# Side-chain changes in an antibody against a Campylobacter stress tolerance protein

The target was a NirD/YgiW/YdeI family stress tolerance protein from Campylobacter concisus, possibly just one domain of it. The site was a lysine-rich surface of strands and loops, with a little helix, and the binder was an antibody Fv.

Target sequence: MSVKEALKLNDDAKVMLEGKIKSHIKSDKYEFVDKNGDVIVVEIDNNKWGNVTANEDTLLRIRGEVDKELTKTKIDVDNIEVVK

Starting heavy and light chains: VH: QVQLPESGPRLVKPSETLSLTCSVSGESITNSYGYLTWIRQHPGKGLEWIGNILYFGSADYSPSLKTRLTISIDTSKNQFYLRLNSATAADTAVYYCARNTYTFLPGLPRFVGLHVWGQGTTVTVSS VL: DIVMTQSPLSLPVTPGEPASISCRSSQSLLDSSGDTDLDWYLQKPGQSPQLLIYLTSIRLSGVPDRFSGSGSGTYFTLKISRVEAEDVGVYYCMQDYDDSDTFGQGTKVEIK

Modelled complex:
């Protein structure tokens, strides 16, 4: 699904997104950009990376849950893999 | 050269809304990486972080202010805004907007400290 | 909330002598990426704050090398190896660890 679609979902909704990491915000938080150019914050704990390493060109598939707060929506990432 | 002038009414009556604008010049807020941040400083006191916003609308607020606080952004005007409802004399302060810098390690930009600051604008809340 | 406590709050100095300011956080600032999220700012009289040090020890480009930062976990130090007259002002630490940031109370450095 797209970032725009994920932003409309309720808290705890399960999602799968494809896109690239644009930047490292702080700690385990990153800017994730889909093919449409839409952006969402993703939270990826170090143990969720597994063997994946990424730069700004790496196409990733992430699976997780929407974490919706009054001022922000992010994805709590459970699984991450490189898309060829 | 990036500049961040703050603007808005300098006198606000108690119970009314304190509203400020930060105008970003010298770069587009969508072309840079980082937070756009509001900070204030009460007379004779230290710095207090108010909150920040990313250009795509994701915001974080100080817990002590969050029930009265809205930070918003208009990327087409290259501006972001502070709105603090139900103002009291305790909101009298110099208000700054600021922007982080970033590093490129390892291979991704990482947001780091607040490098660019506005000159500050004094807001007085008084009847 | 992470509470940041600075010491001393007032620091009279003699030019040419070293100075040291400490900052203690109520919890560890070591993030999951291995960085320690502590910044140092200087506010000179009548000016906006300016960034000196980020991620505990990294000097911003253009900041003189007489400034150095160090620390780990919950305890951090800013050192000025040889104080100059232009170094007067109020120094703040700031944690950038969680979603809401906090400043220390400030340390006023002035010539005695």
């Amino acid at each position: 699904m797209s970032v725009k679609e994920a932003l409309k979902l309720n808290d705890d909704a399960k999602v799968m997104l494809e896109g690239k990491i644009k930047s490292h915000i702080k700690s385990d938080k990153y800017e994730f950009v889909d093919k449409n150019g839409d952006v969402i914050v993703v939270e990826i704990d170090n143990n969720k990376w597994g063997n994946v390493t990424a730069n700004e060109d790496t196409l990733l598939r992430i699976r997780g849950e929407v974490d919706k707060e009054l001022t922000k929506t992010k994805i709590d990432v459970d699984n991450i893999e490189v898309v060829k | 050269q990036v500049q961040l002038p703050e603007s808005g009414p300098r006198l606000v009556k108690p119970s009314e809304t304190l509203s400020l604008t930060c105008s970003v010049s010298g770069e587009s807020i969508t072309n840079s990486y980082g937070y756009l941040t509001w900070i204030r400083q009460h007379p004779g006191k230290g710095l207090e972080w108010i909150g920040n916003i990313l250009y795509f609308g994701s915001a974080d607020y100080s817990p002590s202010l969050k029930t009265r606080l809205t930070i918003s952004i208009d990327t087409s005007k290259n501006q972001f805004y502070l709105r603090l409802n139900s103002a009291t004399a305790a909101d009298t302060a110099v208000y700054y907007c600021a922007r982080n810098t970033y590093t490129f390690l390892p291979g991704l930009p990482r947001f780091v400290g607040l490098h660019v600051w506005g000159q500050g604008t004094t807001v007085t809340v008084s009847s | 909330d992470i509470v940041m406590t600075q010491s001393p709050l007032s620091l009279p100095v003699t030019p040419g002598e070293p100075a040291s300011i400490s900052c203690r956080s109520s919890q560890s600032l070591l993030d999951s990426s291995g960085d320690t999220d502590l910044d140092w700012y200087l506010q000179k009289p009548g000016q906006s704050p300016q960034l000196l040090i980020y991620l505990t020890s990294i000097r911003l480009s253009g900041v003189p090398d007489r400034f150095s930062g160090s620390g780990s976990g919950t305890y951090f130090t800013l050192k000025i190896s040889r104080v100059e007259a232009e170094d007067v002002g109020v120094y703040y630490c700031m944690q950038d660890y969680d979603d809401s940031d906090t400043f220390g109370q400030g340390t006023k450095v002035e010539i005695k």

All structures and outcomes here were computed predictions, and none was measured experimentally. Numbering is sequential along each chain rather than following an antibody scheme. Antibody residues are marked heavy or light, and unmarked residues belong to the target. Each variant was compared with its parent, the best design up to that point.

## Light D99R

Light Asp99, in CDR-L3, formed salt bridges with Lys29 and Lys72. Changing it to arginine was strongly disfavored by the calculation, and the complex could not be modelled reliably. The likely reason was charge reversal, which put a positive group between positive lysines.

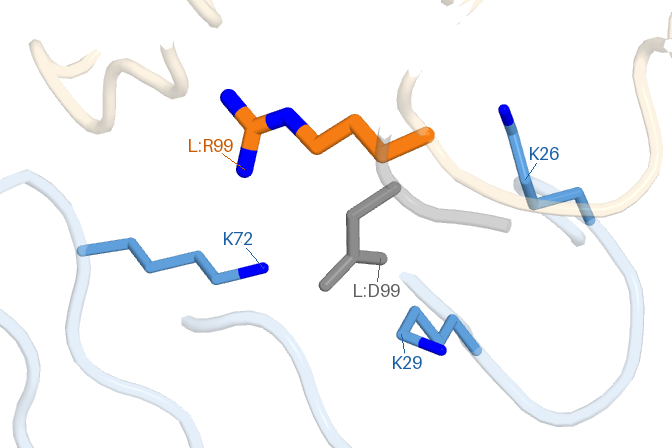
Light D99R overlaid on the parent's pose near Lys26, Lys29 and Lys72, with old side chains gray, new ones orange and target residues blue. In every panel, a dashed line is a polar contact in that particular model; the discussion ignores those that don't recur across predictions.

## Heavy Y35F, Y55W and S58I

Heavy Tyr35 in CDR-H1 rested against Ile25 and Lys26. In CDR-H2, heavy Tyr55 hydrogen-bonded to Lys22, and heavy Ser58 grazed Val41, Thr71 and Lys72. The modelled interface came out about even, so the parent stayed.

The phenylalanine kept only Ile25, the tryptophan met Val39, and the isoleucine leaned on Lys72. Light Ser32 gained a backbone hydrogen bond to Ser27, but heavy Ala59 and heavy Tyr61 lost hold of Thr71. Gains and losses may have cancelled.

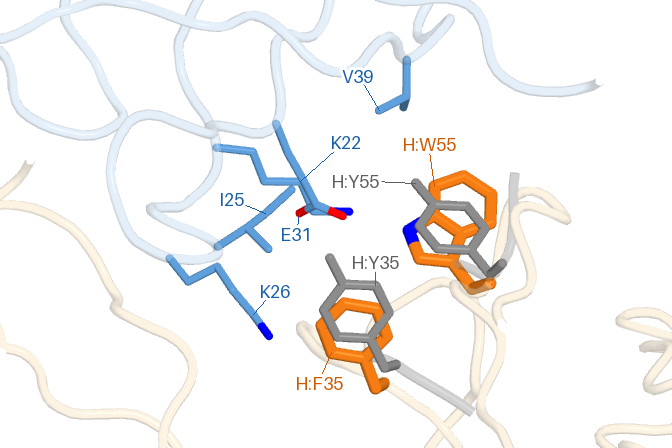
Heavy Y55W and Y35F with Lys22, Ile25, Lys26, Glu31 and Val39.

## Heavy Y35W and R110Q, light D31T

Heavy Tyr35 touched Ile25 and Lys26, heavy Arg110 in CDR-H3 lay against His24, and light Asp31 in CDR-L1 contacted Ser27. This variant was inferior by the score. All the replacements kept the same partners, and heavy Tyr55 gained a hydrogen bond to Glu31, so the contacts did not explain the decline.

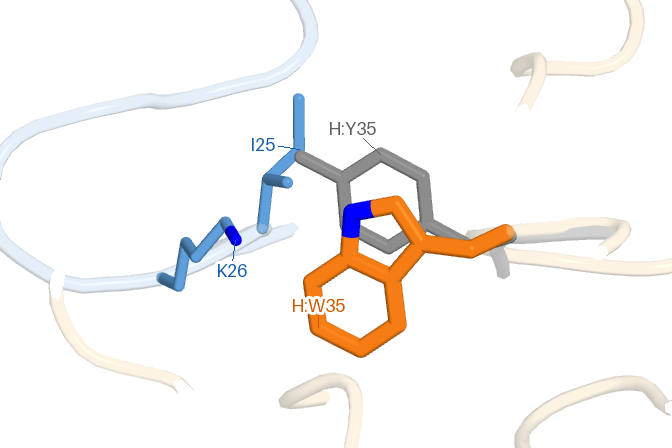
Heavy Y35W beside Ile25 and Lys26.

## Heavy T30V, light D31E and D99G

Heavy Thr30 brushed Lys22, light Asp31 touched Ser27, and light Asp99 paired with Lys29 and Lys72. The changes were predicted to diminish binding sharply, and no dependable pose emerged. Glycine could not replace the aspartate's salt bridges, a plausible cause, though the other changes may have contributed.

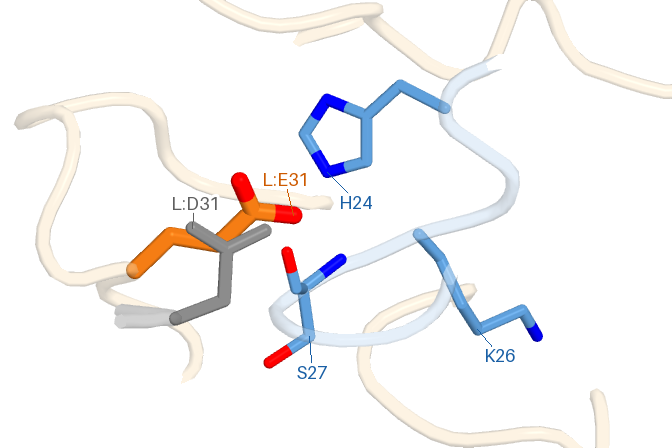
Light D31E overlaid on the parent's pose near His24, Lys26 and Ser27.

## Heavy Y55V, L108Y and P109I

Heavy Tyr55 hydrogen-bonded to Lys22. In CDR-H3, heavy Leu108 nestled against Ile21, Asn55 and Glu56, while heavy Pro109 touched Ser23 and bonded backbone to backbone with His24. The calculation heavily disfavored this set and left its placement uncertain. Valine lacked the hydroxyl for Lys22, and tyrosine may have crowded the leucine's niche, but neither effect was isolated.

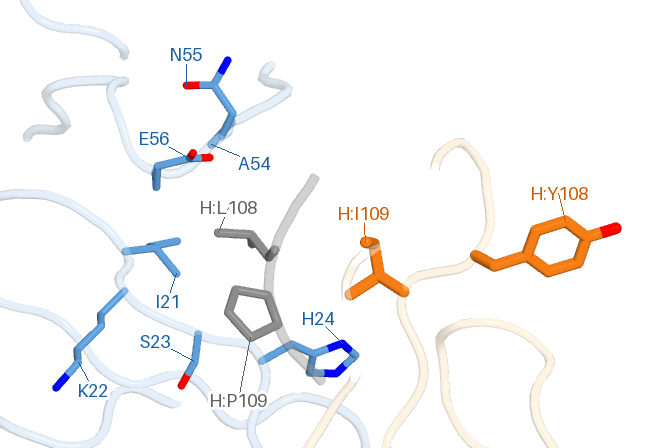
Heavy L108Y and P109I overlaid on the parent's pose near Ile21, Lys22, Ser23, His24, Ala54, Asn55 and Glu56.

## Heavy G57R, light D31Q and D101E

Heavy Gly57 skimmed Thr71, light Asp31 touched Ser27, and light Asp101 formed a salt bridge with Lys26. The variant was far inferior by the score, with no trustworthy binding geometry. A bulky cation near Lys72 was one suspect, although the longer glutamate could also have upset the pairing with Lys26.

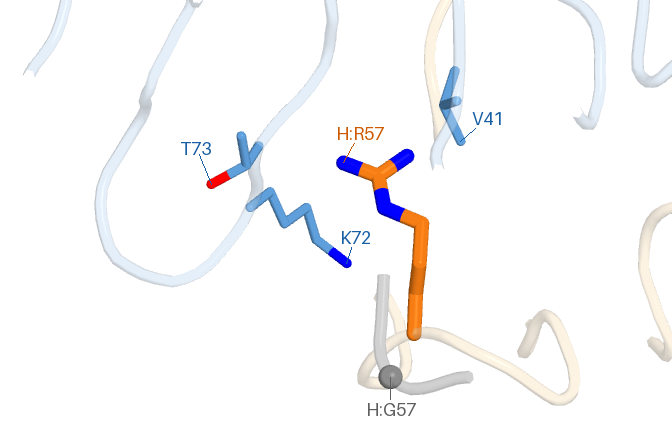
Heavy G57R near Val41, Lys72 and Thr73.

## Heavy F111V

Heavy Phe111 in CDR-H3 contacted Ser23 and Ile25 and shared a main-chain hydrogen bond with His24. Valine was predicted to boost binding, and this variant became the parent.

The His24 bond and Ile25 contact survived, the Ser23 contact went, and heavy Tyr55 gained a hydrogen bond to Glu31. The ring was evidently dispensable. A small beta-branched residue favors an extended backbone and may have fitted better along the target's strand.

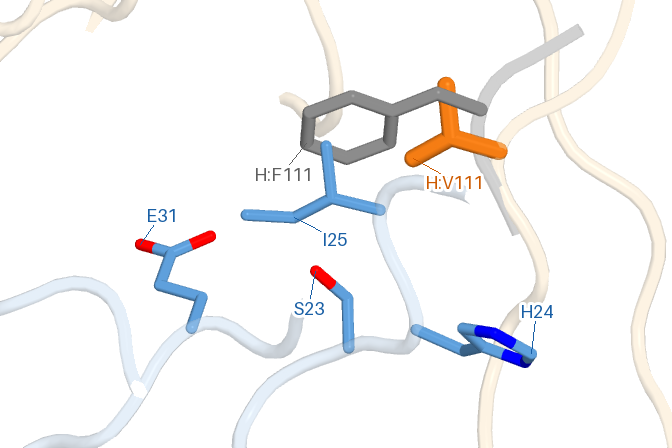
Heavy F111V with Ser23, His24, Ile25 and Glu31.

## Heavy Y61H, light S32I and S33Y

Heavy Tyr61 sat against Thr71. In CDR-L1, light Ser32 touched Asn46 and light Ser33 only just reached His24. The modelled interface deteriorated badly.

The histidine and isoleucine kept the old partners, and the tyrosine settled against His24. However, heavy Tyr55 lost Glu31, heavy Asp60 no longer nestled against Lys72, and light Asp31 left Ser27. Extra bulk in CDR-L1 may have shifted the fit.

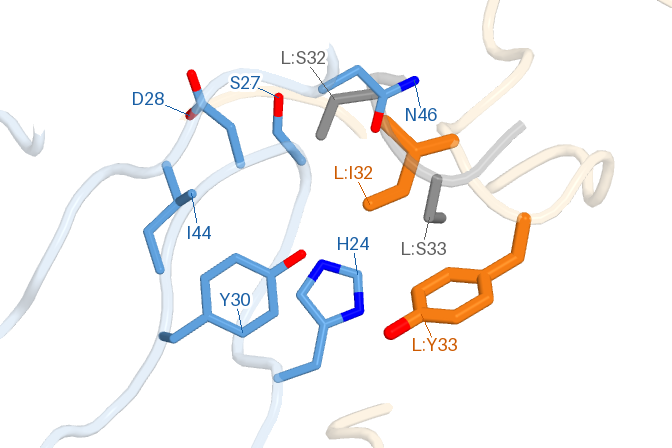
Light S32I and S33Y with His24, Ser27, Asp28, Tyr30, Ile44 and Asn46.

## Heavy V111P, light S32G and Y97F

Heavy Val111 bonded to the His24 backbone and touched Ile25, light Ser32 contacted Asn46, and light Tyr97 grazed Lys26 and Ser27. A large drop in binding was predicted.

Proline kept Ile25 but lost the His24 bond, as expected of a residue with no amide hydrogen. The glycine hardly reached Asn46, while the phenylalanine behaved like the tyrosine. Heavy Tyr55 bonded to Lys22, and heavy Ala59 lost its main-chain pairing with Thr71. The broken backbone bonds probably contributed.

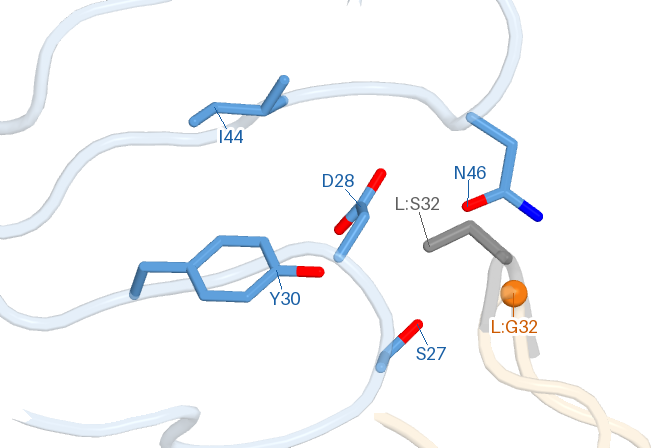
Light S32G near Ser27, Asp28, Tyr30, Ile44 and Asn46.

## Light D99Y

Light Asp99 still bridged Lys29 and Lys72 in this parent. Tyrosine there was disfavored by the calculation.

The ring lay against Lys29, Glu43 and Lys74 and hydrogen-bonded to Glu43. Heavy Tyr55 bonded to Lys22, while heavy Ala59 lost its main-chain pairing with Thr71. The new contacts apparently could not repay the lost salt bridges. Together with the arginine and glycine variants, this suggested a need for negative charge.

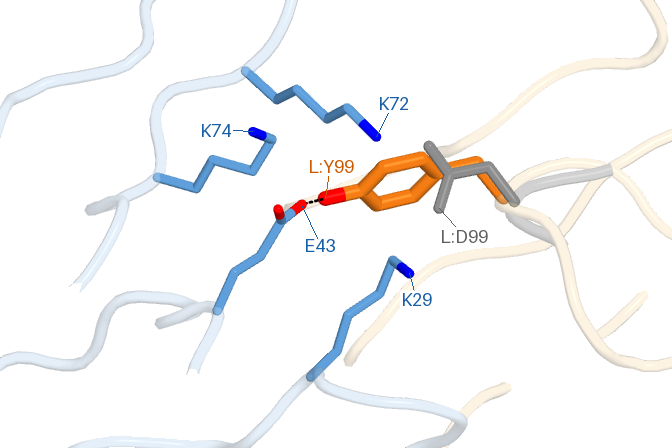
Light D99Y with Lys29, Glu43, Lys72 and Lys74.

## Heavy P109I, light S33K and D96S

Heavy Pro109 touched Ser23 and Glu56 and bonded to the His24 backbone. Light Ser33 brushed His24, and light Asp96 formed a salt bridge with Lys26. The modelled interface improved, and all three changes were carried forward.

The isoleucine kept Ser23 and the His24 bond, the lysine reached Trp49, and the serine made a backbone hydrogen bond with Lys26. Light Ser32 bonded to Asp28 and light Asp37 to the Ser27 backbone. These gains perhaps outweighed lost contacts with Ile25, Glu31 and Glu56, and the approach of light Asp99 to the like-charged Glu69. No single change could be credited, but P109I, part of a disfavored set earlier, was tolerable in this company.

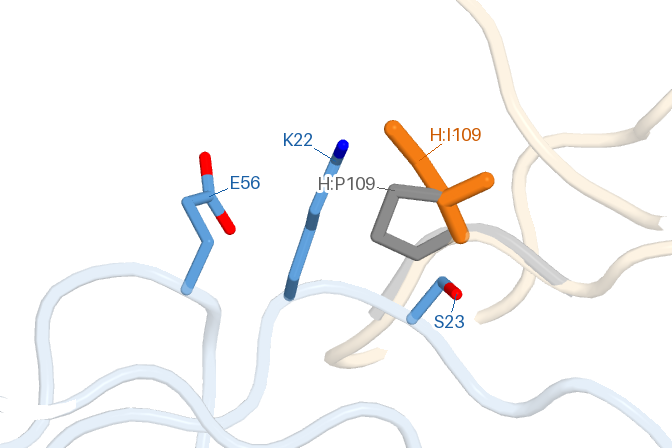
Heavy P109I with Lys22, Ser23 and Glu56.

## Heavy F56Y and L108E, light S32D

Heavy Phe56 covered Glu31, Val39, Ile40 and Val41. Heavy Leu108 sat among Ile21, Tyr30, Ala54 and Asn55, and light Ser32 bonded to Asp28 and touched Asn46. The result was much inferior by the score, and no convincing complex was obtained. Each change had a possible cost: a hydroxyl on a largely nonpolar patch, a charge in the leucine's niche, and an acid facing Asp28.

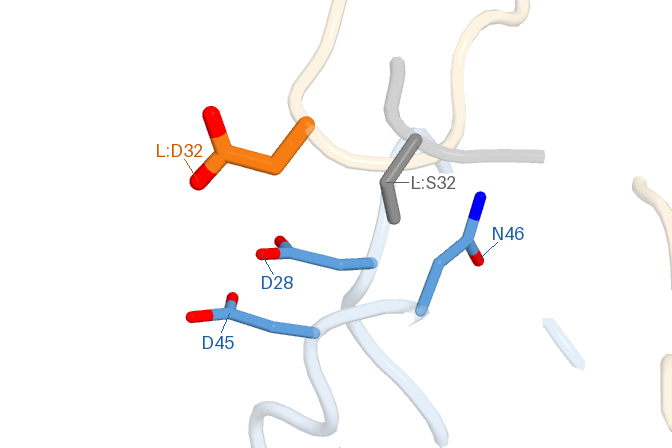
Light S32D near Asp28, Asp45 and Asn46.

## Light S96D, Y97G and D101S

In CDR-L3, light Ser96 made a backbone hydrogen bond with Lys26, light Tyr97 rested on Ser27, and light Asp101 formed a salt bridge with Lys26. This combination was predicted to diminish binding greatly.

The restored aspartate paired with Lys26 and the glycine made a backbone bond to it, but the new serine scarcely reached it. CDR-L1 gained bonds to Asn46 and Tyr30, while light Lys33 left Trp49 and light Asp37 lost Ser27. Relocating the acid apparently could not compensate, though losing the tyrosine ring may also have mattered.

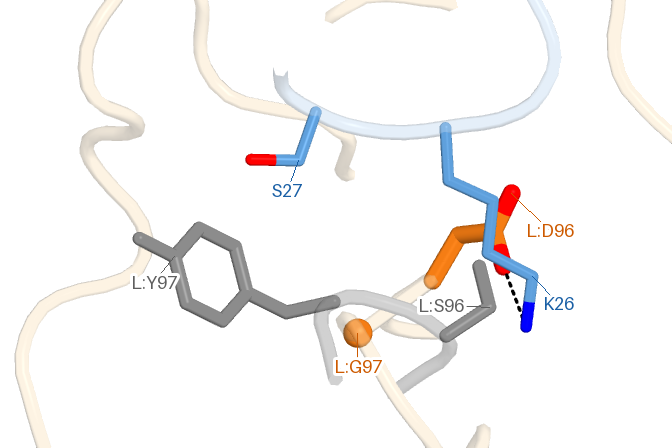
Light Y97G and S96D beside Lys26 and Ser27.

## Heavy I109T, R110K and V111I

Heavy Ile109 and heavy Val111 both bonded to the His24 backbone, touching Ser23 and Ile25 respectively. Heavy Arg110 lay against His24 and hydrogen-bonded to it. Although the changes were fairly conservative, the modelled interface deteriorated.

The main-chain bonds held, but the threonine lost Ser23 and the lysine touched His24 without bonding. Light Asp37 also lost its Ser27 bond. These losses seemingly outweighed new contacts from heavy Tyr35 to Ile25 and light Lys33 to Tyr30.

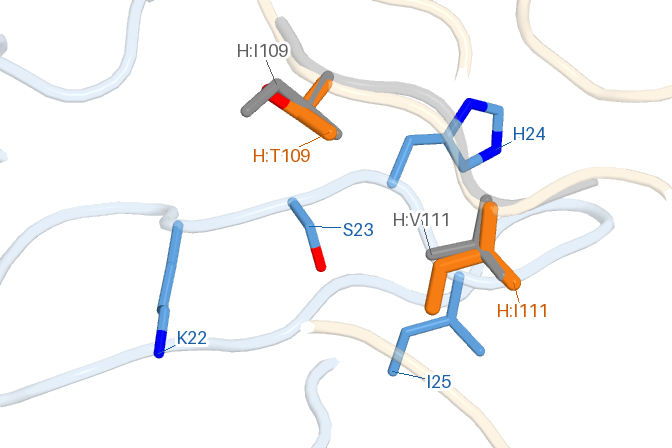
Heavy V111I and I109T along Lys22, Ser23, His24 and Ile25.

## Heavy T101A and F104R, light D37E

Heavy Thr101 and heavy Phe104 in CDR-H3 had no lasting target contact, while light Asp37 bonded to the Ser27 backbone. The calculation favored this variant, making it the parent.

The alanine still had no steady partner, but the arginine formed a salt bridge with Glu56. The glutamate kept the Ser27 bond and reached Lys26. Heavy Arg110 gained a bond to the Ile25 backbone, light Asp31 met His24, and light Ser32 traded its Asp28 bond for main-chain pairing with Ser27. Light Asp99 was no longer close to Glu69. Better charge matching was a reasonable explanation, though the changes were not tested separately.

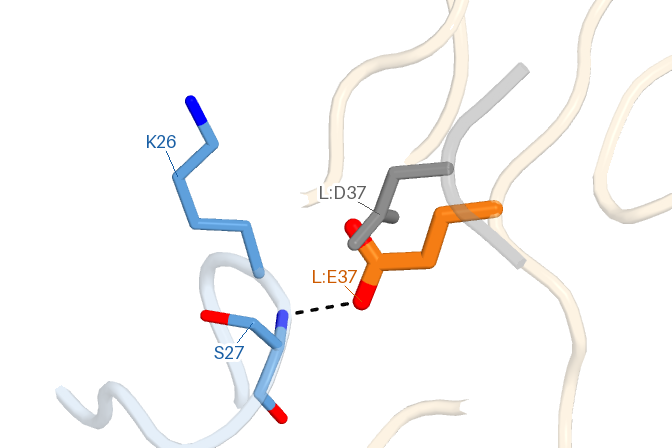
Light D37E with Lys26 and Ser27.

## Heavy S58K

Heavy Ser58 made only glancing contact with Val41, Thr71 and Lys72. Lysine proved inferior by the score.

It lay against Lys72, displacing the close contact of heavy Asp60, and heavy Ala59 lost its hydrogen bonds to Thr71. Isoleucine here had accompanied the same Thr71 loss in a set that broke even. Bulk therefore probably disturbed the loop, with like-charge repulsion perhaps adding a penalty.

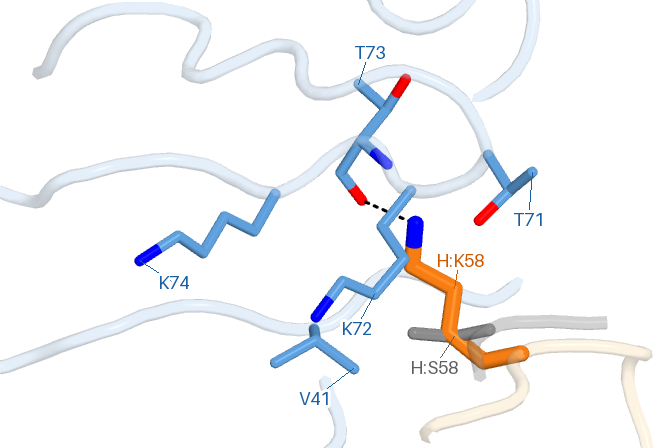
Heavy S58K near Val41, Thr71, Lys72, Thr73 and Lys74.

## The resulting design and what the target wants

The best design carried heavy T101A, F104R, P109I and F111V with light S33K, D37E and D96S. It was far superior to the start by the score, and its interface was modelled with confidence.

Final heavy and light chains: VH: QVQLPESGPRLVKPSETLSLTCSVSGESITNSYGYLTWIRQHPGKGLEWIGNILYFGSADYSPSLKTRLTISIDTSKNQFYLRLNSATAADTAVYYCARNAYTRLPGLIRVVGLHVWGQGTTVTVSS VL: DIVMTQSPLSLPVTPGEPASISCRSSQSLLDSKGDTELDWYLQKPGQSPQLLIYLTSIRLSGVPDRFSGSGSGTYFTLKISRVEAEDVGVYYCMQSYDDSDTFGQGTKVEIK

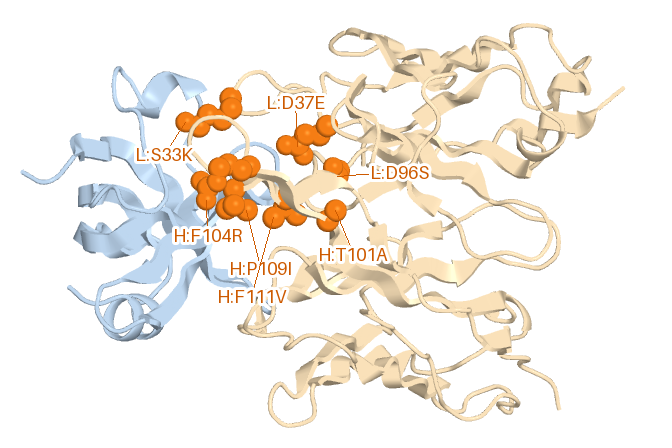
The whole final complex, with the target pale blue, the binder pale orange and side chains that differ from the start as orange spheres.

The predictions favored acids facing the target's lysines: light Asp99 for Lys29 and Lys72, heavy Asp60 for Lys72, and light Asp101 and light Glu37 near Lys26. They also favored main-chain pairing with His24 through heavy Ile109 and heavy Val111, with heavy Arg110 bonding between them. The single-change evidence was clearest for aspartate at light 99, valine over phenylalanine at heavy 111, and serine over lysine at heavy 58.

The best model kept nonpolar side chains at heavy Phe56, over Val39 to Val41, and heavy Leu108, beside Ile21. It used a small polar residue at light Ser32 and long basic ones at the rim, with heavy Arg104 reaching Glu56 and light Lys33 lying on Trp49. Support for these came only from contacts and grouped changes.

The calculations argued against removing the acid at light 99 or adding positive charge near Lys72. More tentatively, they disfavored proline at heavy 111, large or charged replacements for heavy Leu108, and bulk that pulled heavy Ala59 away from Thr71.